The starting design is an antibody Fv modelled against a HicB-like antitoxin domain-containing protein from Bacteria candidate phyla. Its VH loops lie across the target's strands and their glutamate-rich connecting loops, while VL rests against a helix.

Target: MKNKLSFYQIVVEPCEEGGFFATCPLLQGCHAEGETFGEAIDNIKDVIQAHLDVRQENGEIIPSIEFKSFPKINFQVLVPVR

Starting design: VH: QVQLVQSGAEVKKPGASVKVSCKAFGYNSTHHNMNWVRQAPGQGLEWVGWINPKDGDTRYAQKFQGRVTMTRDTSISTAYMELSRLRSDDTAVYYCARLSPVPSPSHGYYWGQGTMVTVSS VL: DIQMTQSPSSVSASVGDRVTIACQASQSISYFVNWYQQRPGKAPQLLIYKASTLYSGVPSRFSGSGSGTDFTLTINSLQPEDFATYYCQQNVGPDSTFGGGTKLEIK

Here is the predicted structure of the unmutated complex.
Amino acid sequence: MKNKLSFYQIVVEPCEEGGFFATCPLLQGCHAEGETFGEAIDNIKDVIQAHLDVRQENGEIIPSIEFKSFPKINFQVLVPVR
Amino acid sequence: QVQLVQSGAEVKKPGASVKVSCKAFGYNSTHHNMNWVRQAPGQGLEWVGWINPKDGDTRYAQKFQGRVTMTRDTSISTAYMELSRLRSDDTAVYYCARLSPVPSPSHGYYWGQGTMVTVSS
Amino acid sequence: DIQMTQSPSSVSASVGDRVTIACQASQSISYFVNWYQQRPGKAPQLLIYKASTLYSGVPSRFSGSGSGTDFTLTINSLQPEDFATYYCQQNVGPDSTFGGGTKLEIK
Repeated sequence: MKNKLSFYQIVVEPCEEGGFFATCPLLQGCHAEGETFGEAIDNIKDVIQAHLDVRQENGEIIPSIEFKSFPKINFQVLVPVR
Repeated sequence: QVQLVQSGAEVKKPGASVKVSCKAFGYNSTHHNMNWVRQAPGQGLEWVGWINPKDGDTRYAQKFQGRVTMTRDTSISTAYMELSRLRSDDTAVYYCARLSPVPSPSHGYYWGQGTMVTVSS
Repeated sequence: DIQMTQSPSSVSASVGDRVTIACQASQSISYFVNWYQQRPGKAPQLLIYKASTLYSGVPSRFSGSGSGTDFTLTINSLQPEDFATYYCQQNVGPDSTFGGGTKLEIK
């Protein structure tokens, strides 16, 4: 089992027409949509992996961080106020 | 409601340039890449490239490098594709399209009506 | 560039037949394949995305399968309105590419 991760910043925005739009600025053309915030995050993760797989097949080295256990990740969520 | 409306048909001579426009309605056009896809008569779909309207970043298919320029005017939600040094085999319908690796049923994909570009002597 | 090889280039079939169209990517693209139907003189219409998910309003006789490099569109019990050209598309790399198309004609 490889204990390696690559971290990529994403931007997730609500769409006026419905759903959510996610991008990964460091990977040209990398984006995904989802009906919910969580779905957009899951979809962009999969698209990022596909971009990295293409780069790796073309001989590029993908930066990674080795670790003993899965790192803690902090993030903020948008919640409507009632 | 999302809609992409393209400029009208063009007739050009070999060696000229053509600039096709695509106006976006019903969504924030600066969020989504605008793709251009062409189709020669009786032929298949061919991806030309995309422009990111937010920052103007572009990606072109290798076949079109050096001949295509994509631009945008965010104040009027319009993307442009200009193809130079036209040849007769550039005769095609040119579509703009919002394409997503993971489209959704409610806002997933949209195609313009197409712009016929005819290149003849 | 990721190449999409689509086969067959044309198929002749009768109403009620089962038709299968194949598409192969030159490298793995996971499940990021869309399938489009195009009628003459019209823009393409999305049938299937993520290899196997039906787009809203698409009849259930259409189905898709595959992952990695090999993908299939199947039409069960062909109807008269299904005579059109079909395209696969990858849209996950920095570039996008379409398969060469499959023209479906009535016998």

Numbering runs sequentially along each chain, and antibody residues are labelled VH or VL. However believable they look, all structures and binding effects here are computed, not measured.

## Round 1: VH R59A

The CDR-H2 swap VH R59A is predicted to be harmless, with no real gain. Alanine gives up arginine's hydrogen bond to target Q28, while VH K54 picks up a salt bridge to target E13. The lost bond seems dispensable or compensated, and the starting design stays.

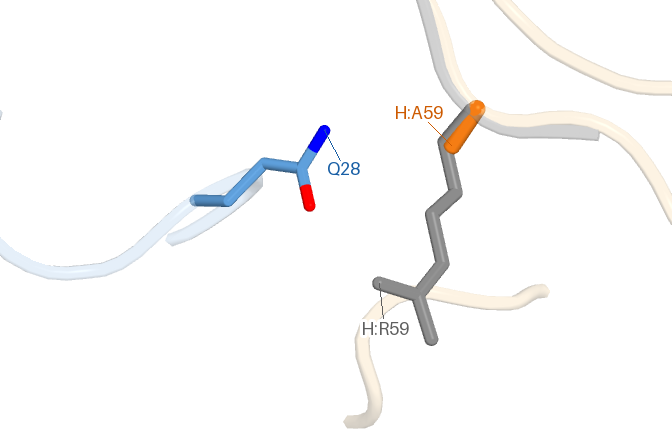
VH R59A beside target Q28, with the old side chain gray, the new one orange and the target blue. In every panel, a dashed line is a polar contact in that particular model; the text goes by what most predictions agree on, which may be fewer bonds.

## Round 2: VL Y31R

VL Y31R, in CDR-L1, leaves predicted affinity about the same. Tyrosine hydrogen-bonds to D46 on the target helix. Arginine could in principle pair with that acid, but finds no lasting contact, and the swap is set aside.

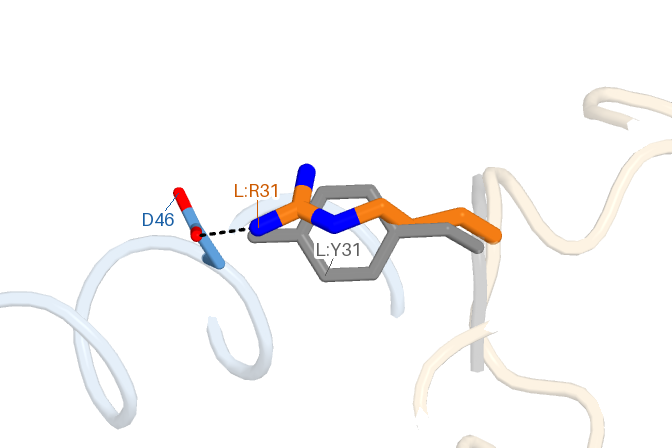
VL Y31R beside target D46.

## Round 3: VH Y27S, VH R59Y, VL F32L

Together, VH Y27S, VH R59Y and VL F32L are predicted to strengthen binding. The small serine hydrogen-bonds to target E17, which tyrosine only grazed, and VH Y59 packs against target Q28 in place of a hydrogen bond. On the target helix, leucine keeps V47 but releases phenylalanine's contacts with D46 and A50.

No swap can claim the gain alone. All three carry forward into the best design so far.

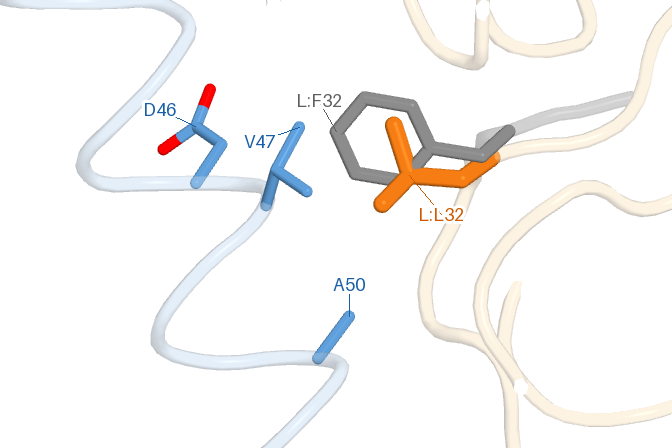
VL F32L with target D46, V47 and A50.

## Round 4: VH N28S, S106R, H107T

Combining VH N28S, S106R and H107T comes out level in the prediction. Serine trades packing on target E16 for a hydrogen bond, and arginine replaces hydrogen bonds to target E35 with a salt bridge. Threonine loses histidine's hydrogen bonds to target G18 and E33. These changes may cancel, and none is kept.

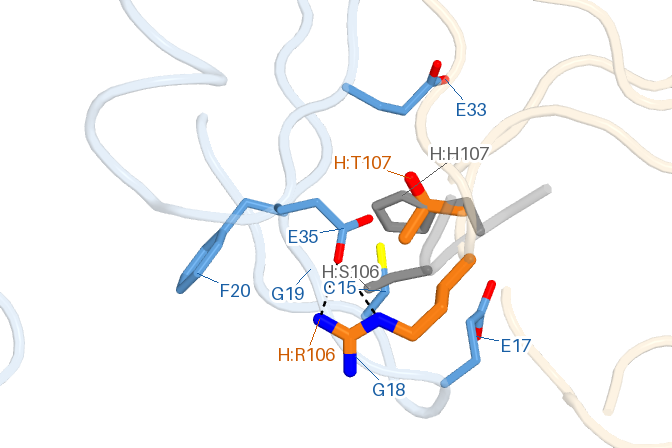
VH H107T and S106R near target E17, G18, E33 and E35.

## Round 5: VH H32V, S100R, S106E

VH H32V, S100R and S106E are expected to hurt badly and are dropped. Arginine gains a salt bridge to target E33, but valine loses histidine's hydrogen bond to that residue and most of its packing on target F21. Glutamate abandons serine's contacts with target G18 and E35, plausibly repelled by this acidic patch. The salt bridge from VH R98 to target E17 also goes.

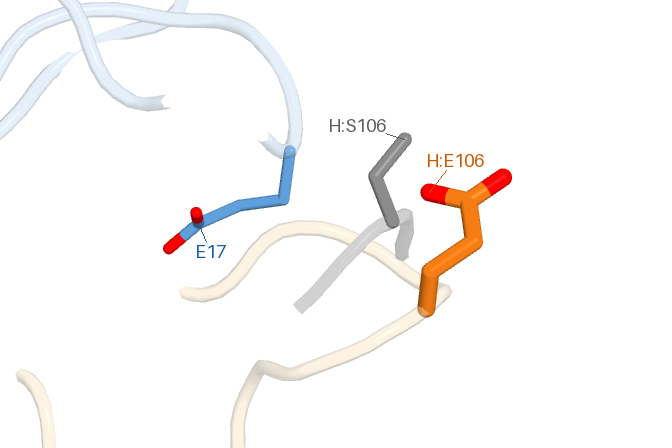
VH S106E near target E17, with the old binder laid onto the new pose.

## Round 6: VH S27Y, VL Y31K, VL P94V

With VH S27Y, VL Y31K and VL P94V, predicted affinity holds steady. The first two remove hydrogen bonds to target E17 and D46. Valine packs on target Q28, which proline hardly reached, and VH R98 gains a salt bridge to target E33, perhaps making up the difference. The best design so far stands.

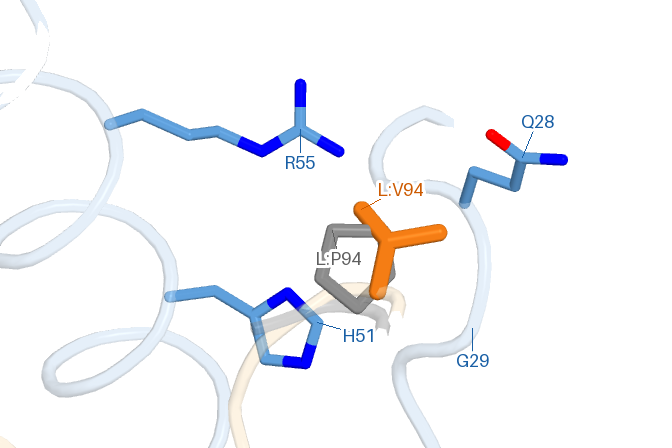
VL P94V with target Q28, G29, H51 and R55.

## Round 7: VH Y59S, VH S100I, VL Q27R

The trio VH Y59S, VH S100I and VL Q27R comes out far behind in the prediction and is discarded. Beforehand, VH Y59 packs on target Q28, VH S100 skims a target strand, and VL Q27 contacts target E57 and N58. The variant cannot be placed reliably, so contacts cannot explain the loss. As in round 5, a bulkier residue replaces VH S100, hinting that space there is tight.

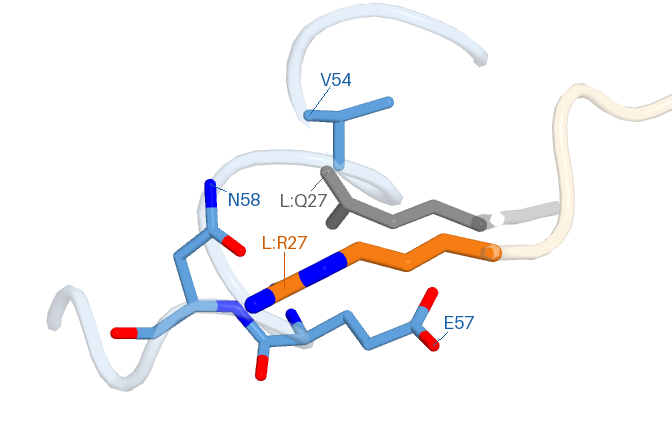
VL Q27R near target V54, E57 and N58, with the variant laid onto the earlier design's pose.

## Round 8: VH N33F

On its own, VH N33F is expected to help. The CDR-H1 asparagine only brushes target G29 and H31, whereas phenylalanine packs against both and reaches target F21. The ring probably fills an underused space, burying surface beside the target's own aromatic side chains. The swap joins the best design so far.

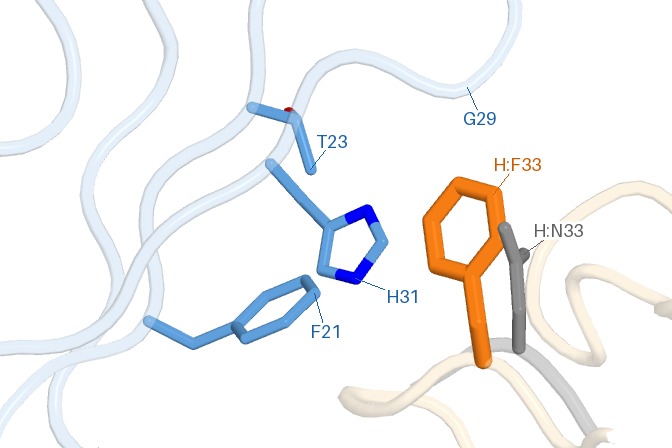
VH N33F with target F21, T23, G29 and H31.

## Round 9: VH S27Y, Y59R, H107T

When VH S27Y, Y59R and H107T come together, predicted affinity increases, and all three are kept. The first two restore starting residues and loosen contact with target E17 and Q28. Threonine covers less of the target than histidine but retains G19 and a hydrogen bond to E33.

Those local losses hardly explain a gain. It may arise at the helix, where VL L32 now packs on target A50 and VL K50 forms a salt bridge with target D46.

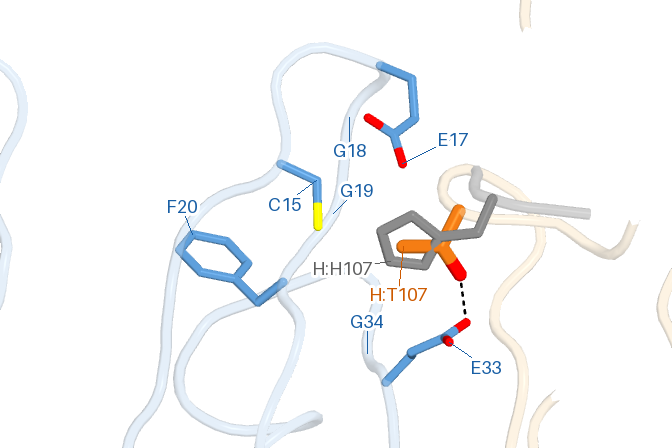
VH H107T with target residues including E17, G19 and E33.

## Round 10: VH Y27N, H32I, P101R

VH Y27N, H32I and P101R are predicted to weaken binding and are left behind. Asparagine settles against target E16 and E17, and arginine adds contacts with target G29 and V47. Isoleucine keeps target F21 but cannot reproduce histidine's hydrogen bonds to target E17 and E33, a plausible cost that echoes round 5.

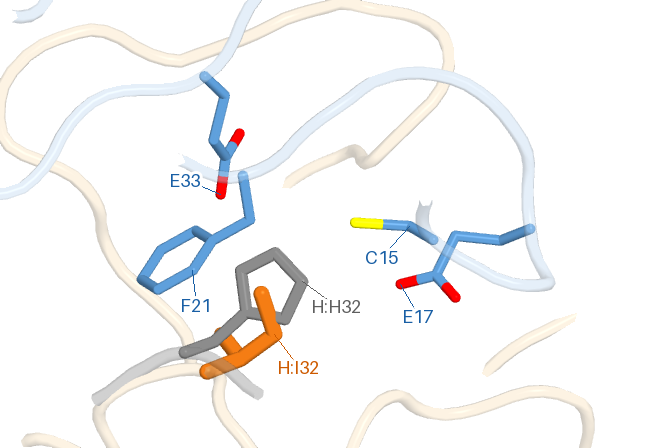
VH H32I with target C15, E17, F21 and E33.

## Round 11: VL Y31K

Alone, VL Y31K is predicted to be harmless, though not worth keeping. Tyrosine's packing and hydrogen bond with target D46 vanish, and lysine finds no stable partner. As with arginine earlier, a positive charge near an acid does not guarantee a salt bridge.

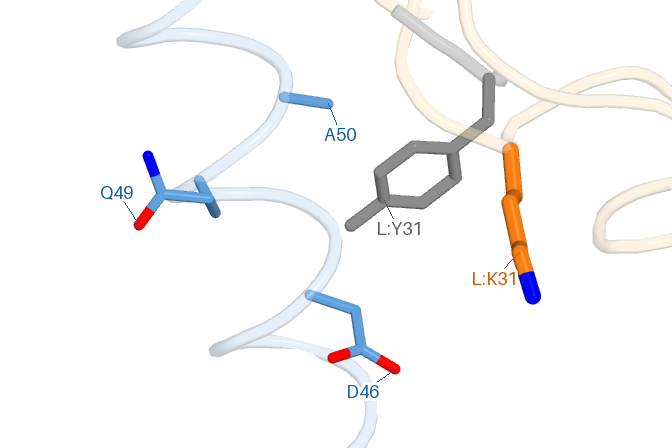
VL Y31K with target D46, Q49 and A50.

## Round 12: VH S106R, VL L32A, VL K50A

With VH S106R, VL L32A and VL K50A, predicted affinity decreases sharply, so none carries forward. The alanines remove leucine's packing on target V47 and A50 and lysine's salt bridge to target D46. Arginine pairs with target E35, as it did without apparent harm in round 4, making the lost grip on the helix the likelier cause.

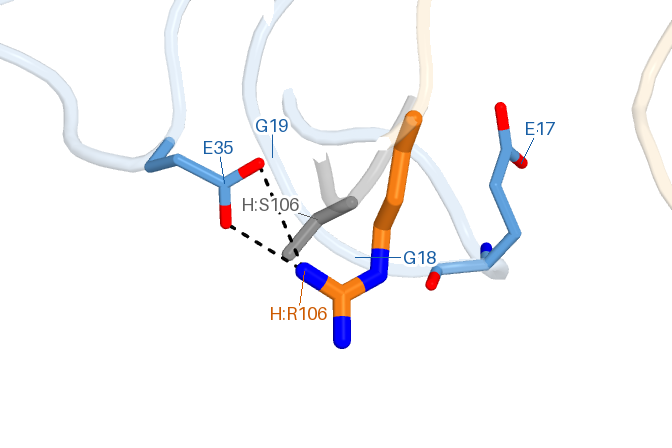
VH S106R with target E17, G18, G19 and E35.

## Round 13: VL N91L

The CDR-L3 swap VL N91L is expected to neither help nor hurt. Asparagine and leucine both make only glancing contact with target H51, so polarity here seems to matter little. Asparagine stays.

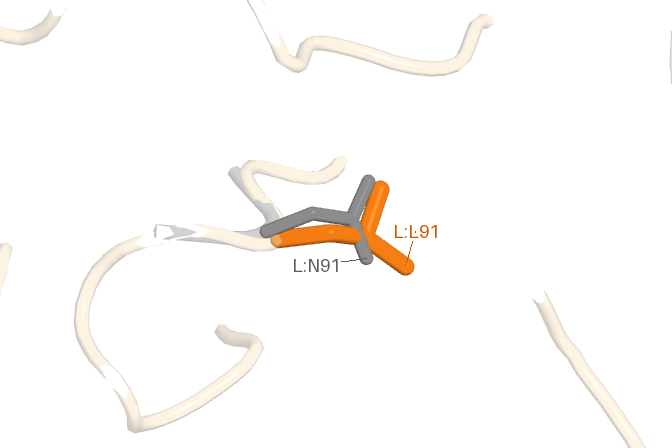
VL N91L, with no target residue close enough to draw.

## Round 14: VH D57E, L99V, P101L

The variant carrying VH D57E, L99V and P101L comes out behind in the prediction and is dropped. Glutamate preserves the hydrogen bond to target Q28, and valine remains at the fringe of target H31. The new leucine adds a backbone hydrogen bond to target H31 and packing on target V47.

These contacts do not explain the decline. Losing proline's rigidity may unsettle CDR-H3, which would also fit round 10.

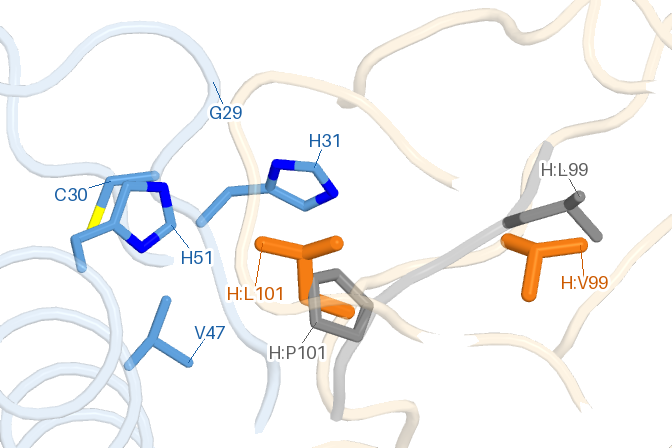
VH P101L and L99V with target G29, C30, H31, V47 and H51.

## Round 15: VH L99N, VH S106H, VL P94Q

As a set, VH L99N, VH S106H and VL P94Q are predicted to be harmful and are not adopted. Asparagine gains a backbone hydrogen bond to target H31, histidine keeps serine's bonds to target E35, and glutamine still meets target Q28. The cost may lie elsewhere, since CDR-H1 loses packing on target E13 and E33, and VL L32 slips off target A50.

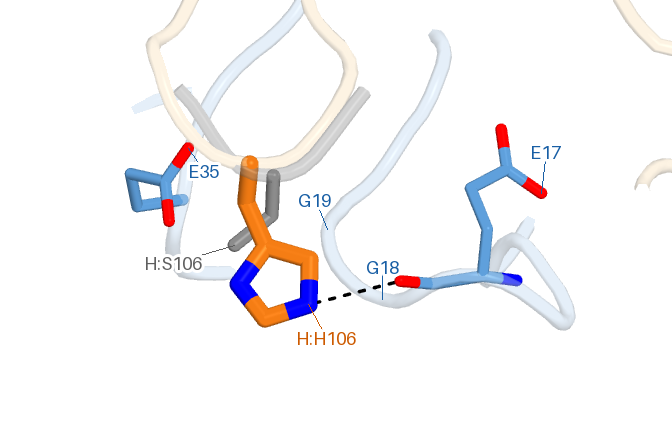
VH S106H with target E17, G18, G19 and E35.

## Round 16: VH G26A, VH Y27H, VL K50H

VH G26A, VH Y27H and VL K50H are expected to hurt, leaving the best design so far unchanged. VH H27 packs on target E17, but alanine makes no lasting contact, and VH V2 and H32 lose their hold on that glutamate. At VL position 50, the salt bridge to target D46 becomes a hydrogen bond, probably a poorer match because histidine is mostly uncharged.

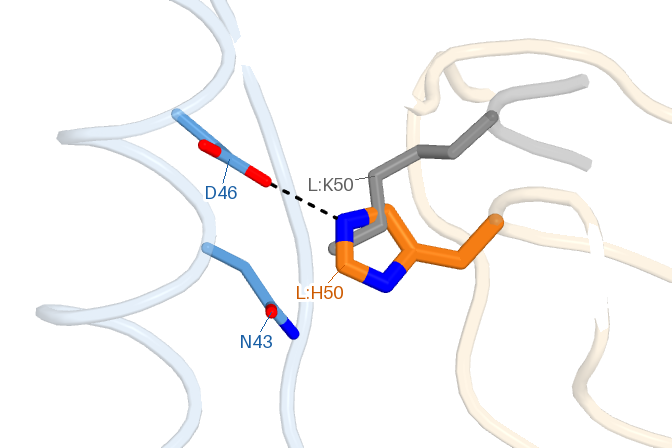
VL K50H with target N43 and D46.

## Round 17: VH W50Y, VH T107Y, VL S28K

Combining VH W50Y, VH T107Y and VL S28K is predicted to weaken binding, and none is kept. VH Y50 hydrogen-bonds to the backbone of target G29 but loses tryptophan's packing on target Q28. VH Y107 spreads over more of the target yet gives up threonine's hydrogen bond to E33. The lysine stays peripheral, so either tyrosine seems a likelier culprit.

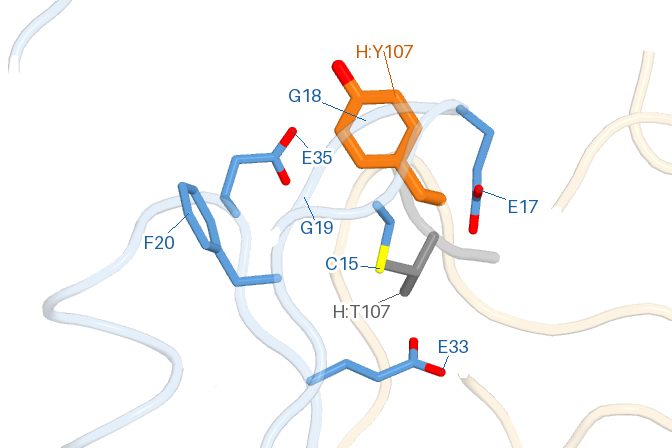
VH T107Y with target residues including E17, G18, G19, E33 and E35.

## Round 18: VH V102I, P105R, T107H

VH V102I, P105R and T107H come out even in the prediction and are not retained. Isoleucine preserves the backbone pairing with target E33, arginine adds a salt bridge to target E39, and histidine shifts from threonine's partners to target E17 and G18. Meanwhile VH S104 lets go of target E35, possibly offsetting the gains.

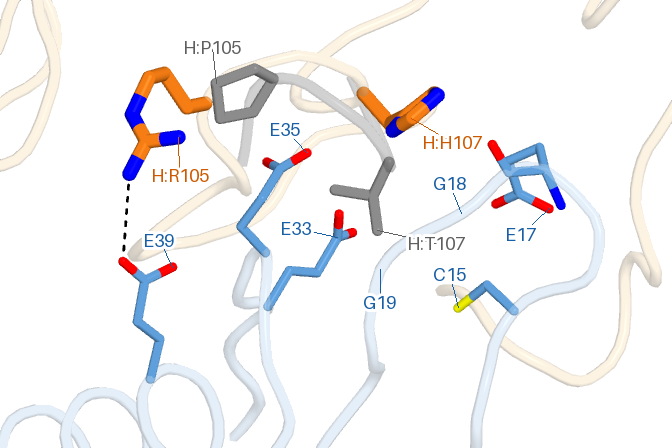
VH T107H and P105R near target E17, G18, E33, E35 and E39.

## What this target wants

The best design overall comes from round 9 and is far ahead of the start in predicted binding, with moderate confidence in its modelled interface. It differs from the start by VH N33F, VH H107T and VL F32L.

Final design: VH: QVQLVQSGAEVKKPGASVKVSCKAFGYNSTHHFMNWVRQAPGQGLEWVGWINPKDGDTRYAQKFQGRVTMTRDTSISTAYMELSRLRSDDTAVYYCARLSPVPSPSTGYYWGQGTMVTVSS VL: DIQMTQSPSSVSASVGDRVTIACQASQSISYLVNWYQQRPGKAPQLLIYKASTLYSGVPSRFSGSGSGTDFTLTINSLQPEDFATYYCQQNVGPDSTFGGGTKLEIK

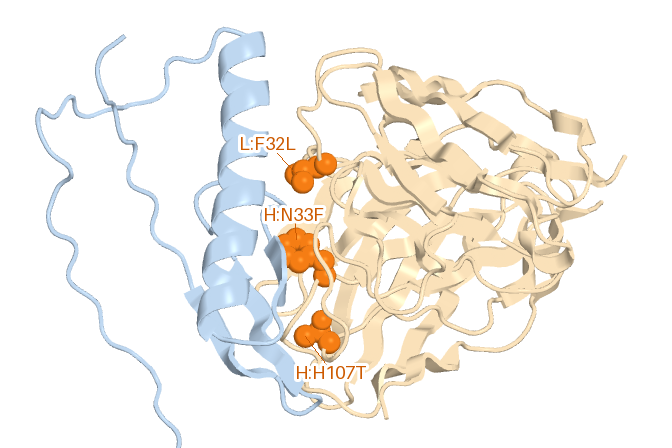
The final complex, with the target pale blue, the binder pale orange and side chains that differ from the start as orange spheres.

The predictions most clearly favor an aromatic ring at VH 33, against target F21, G29 and H31. The other preferences are inferred from grouped swaps. On the helix, they point to a hydrophobic side chain at VL 32 for target V47 and A50, and lysine at VL 50 for target D46. Around target E17, E33 and E35, the favored design offers hydrogen-bonding groups from VH H32, S100, S104, S106 and T107, backed by the charge of VH R98. VH W50 covers target Q28 and G29.

The predictions argue against bulk at VH 100, aliphatic replacements for VH H32, an acid at VH 106, replacing VH L99 or P101, and trimming VL L32 and K50 together. VH 59, VL 31 and VL 91 look more forgiving, since single swaps there leave predicted binding about the same.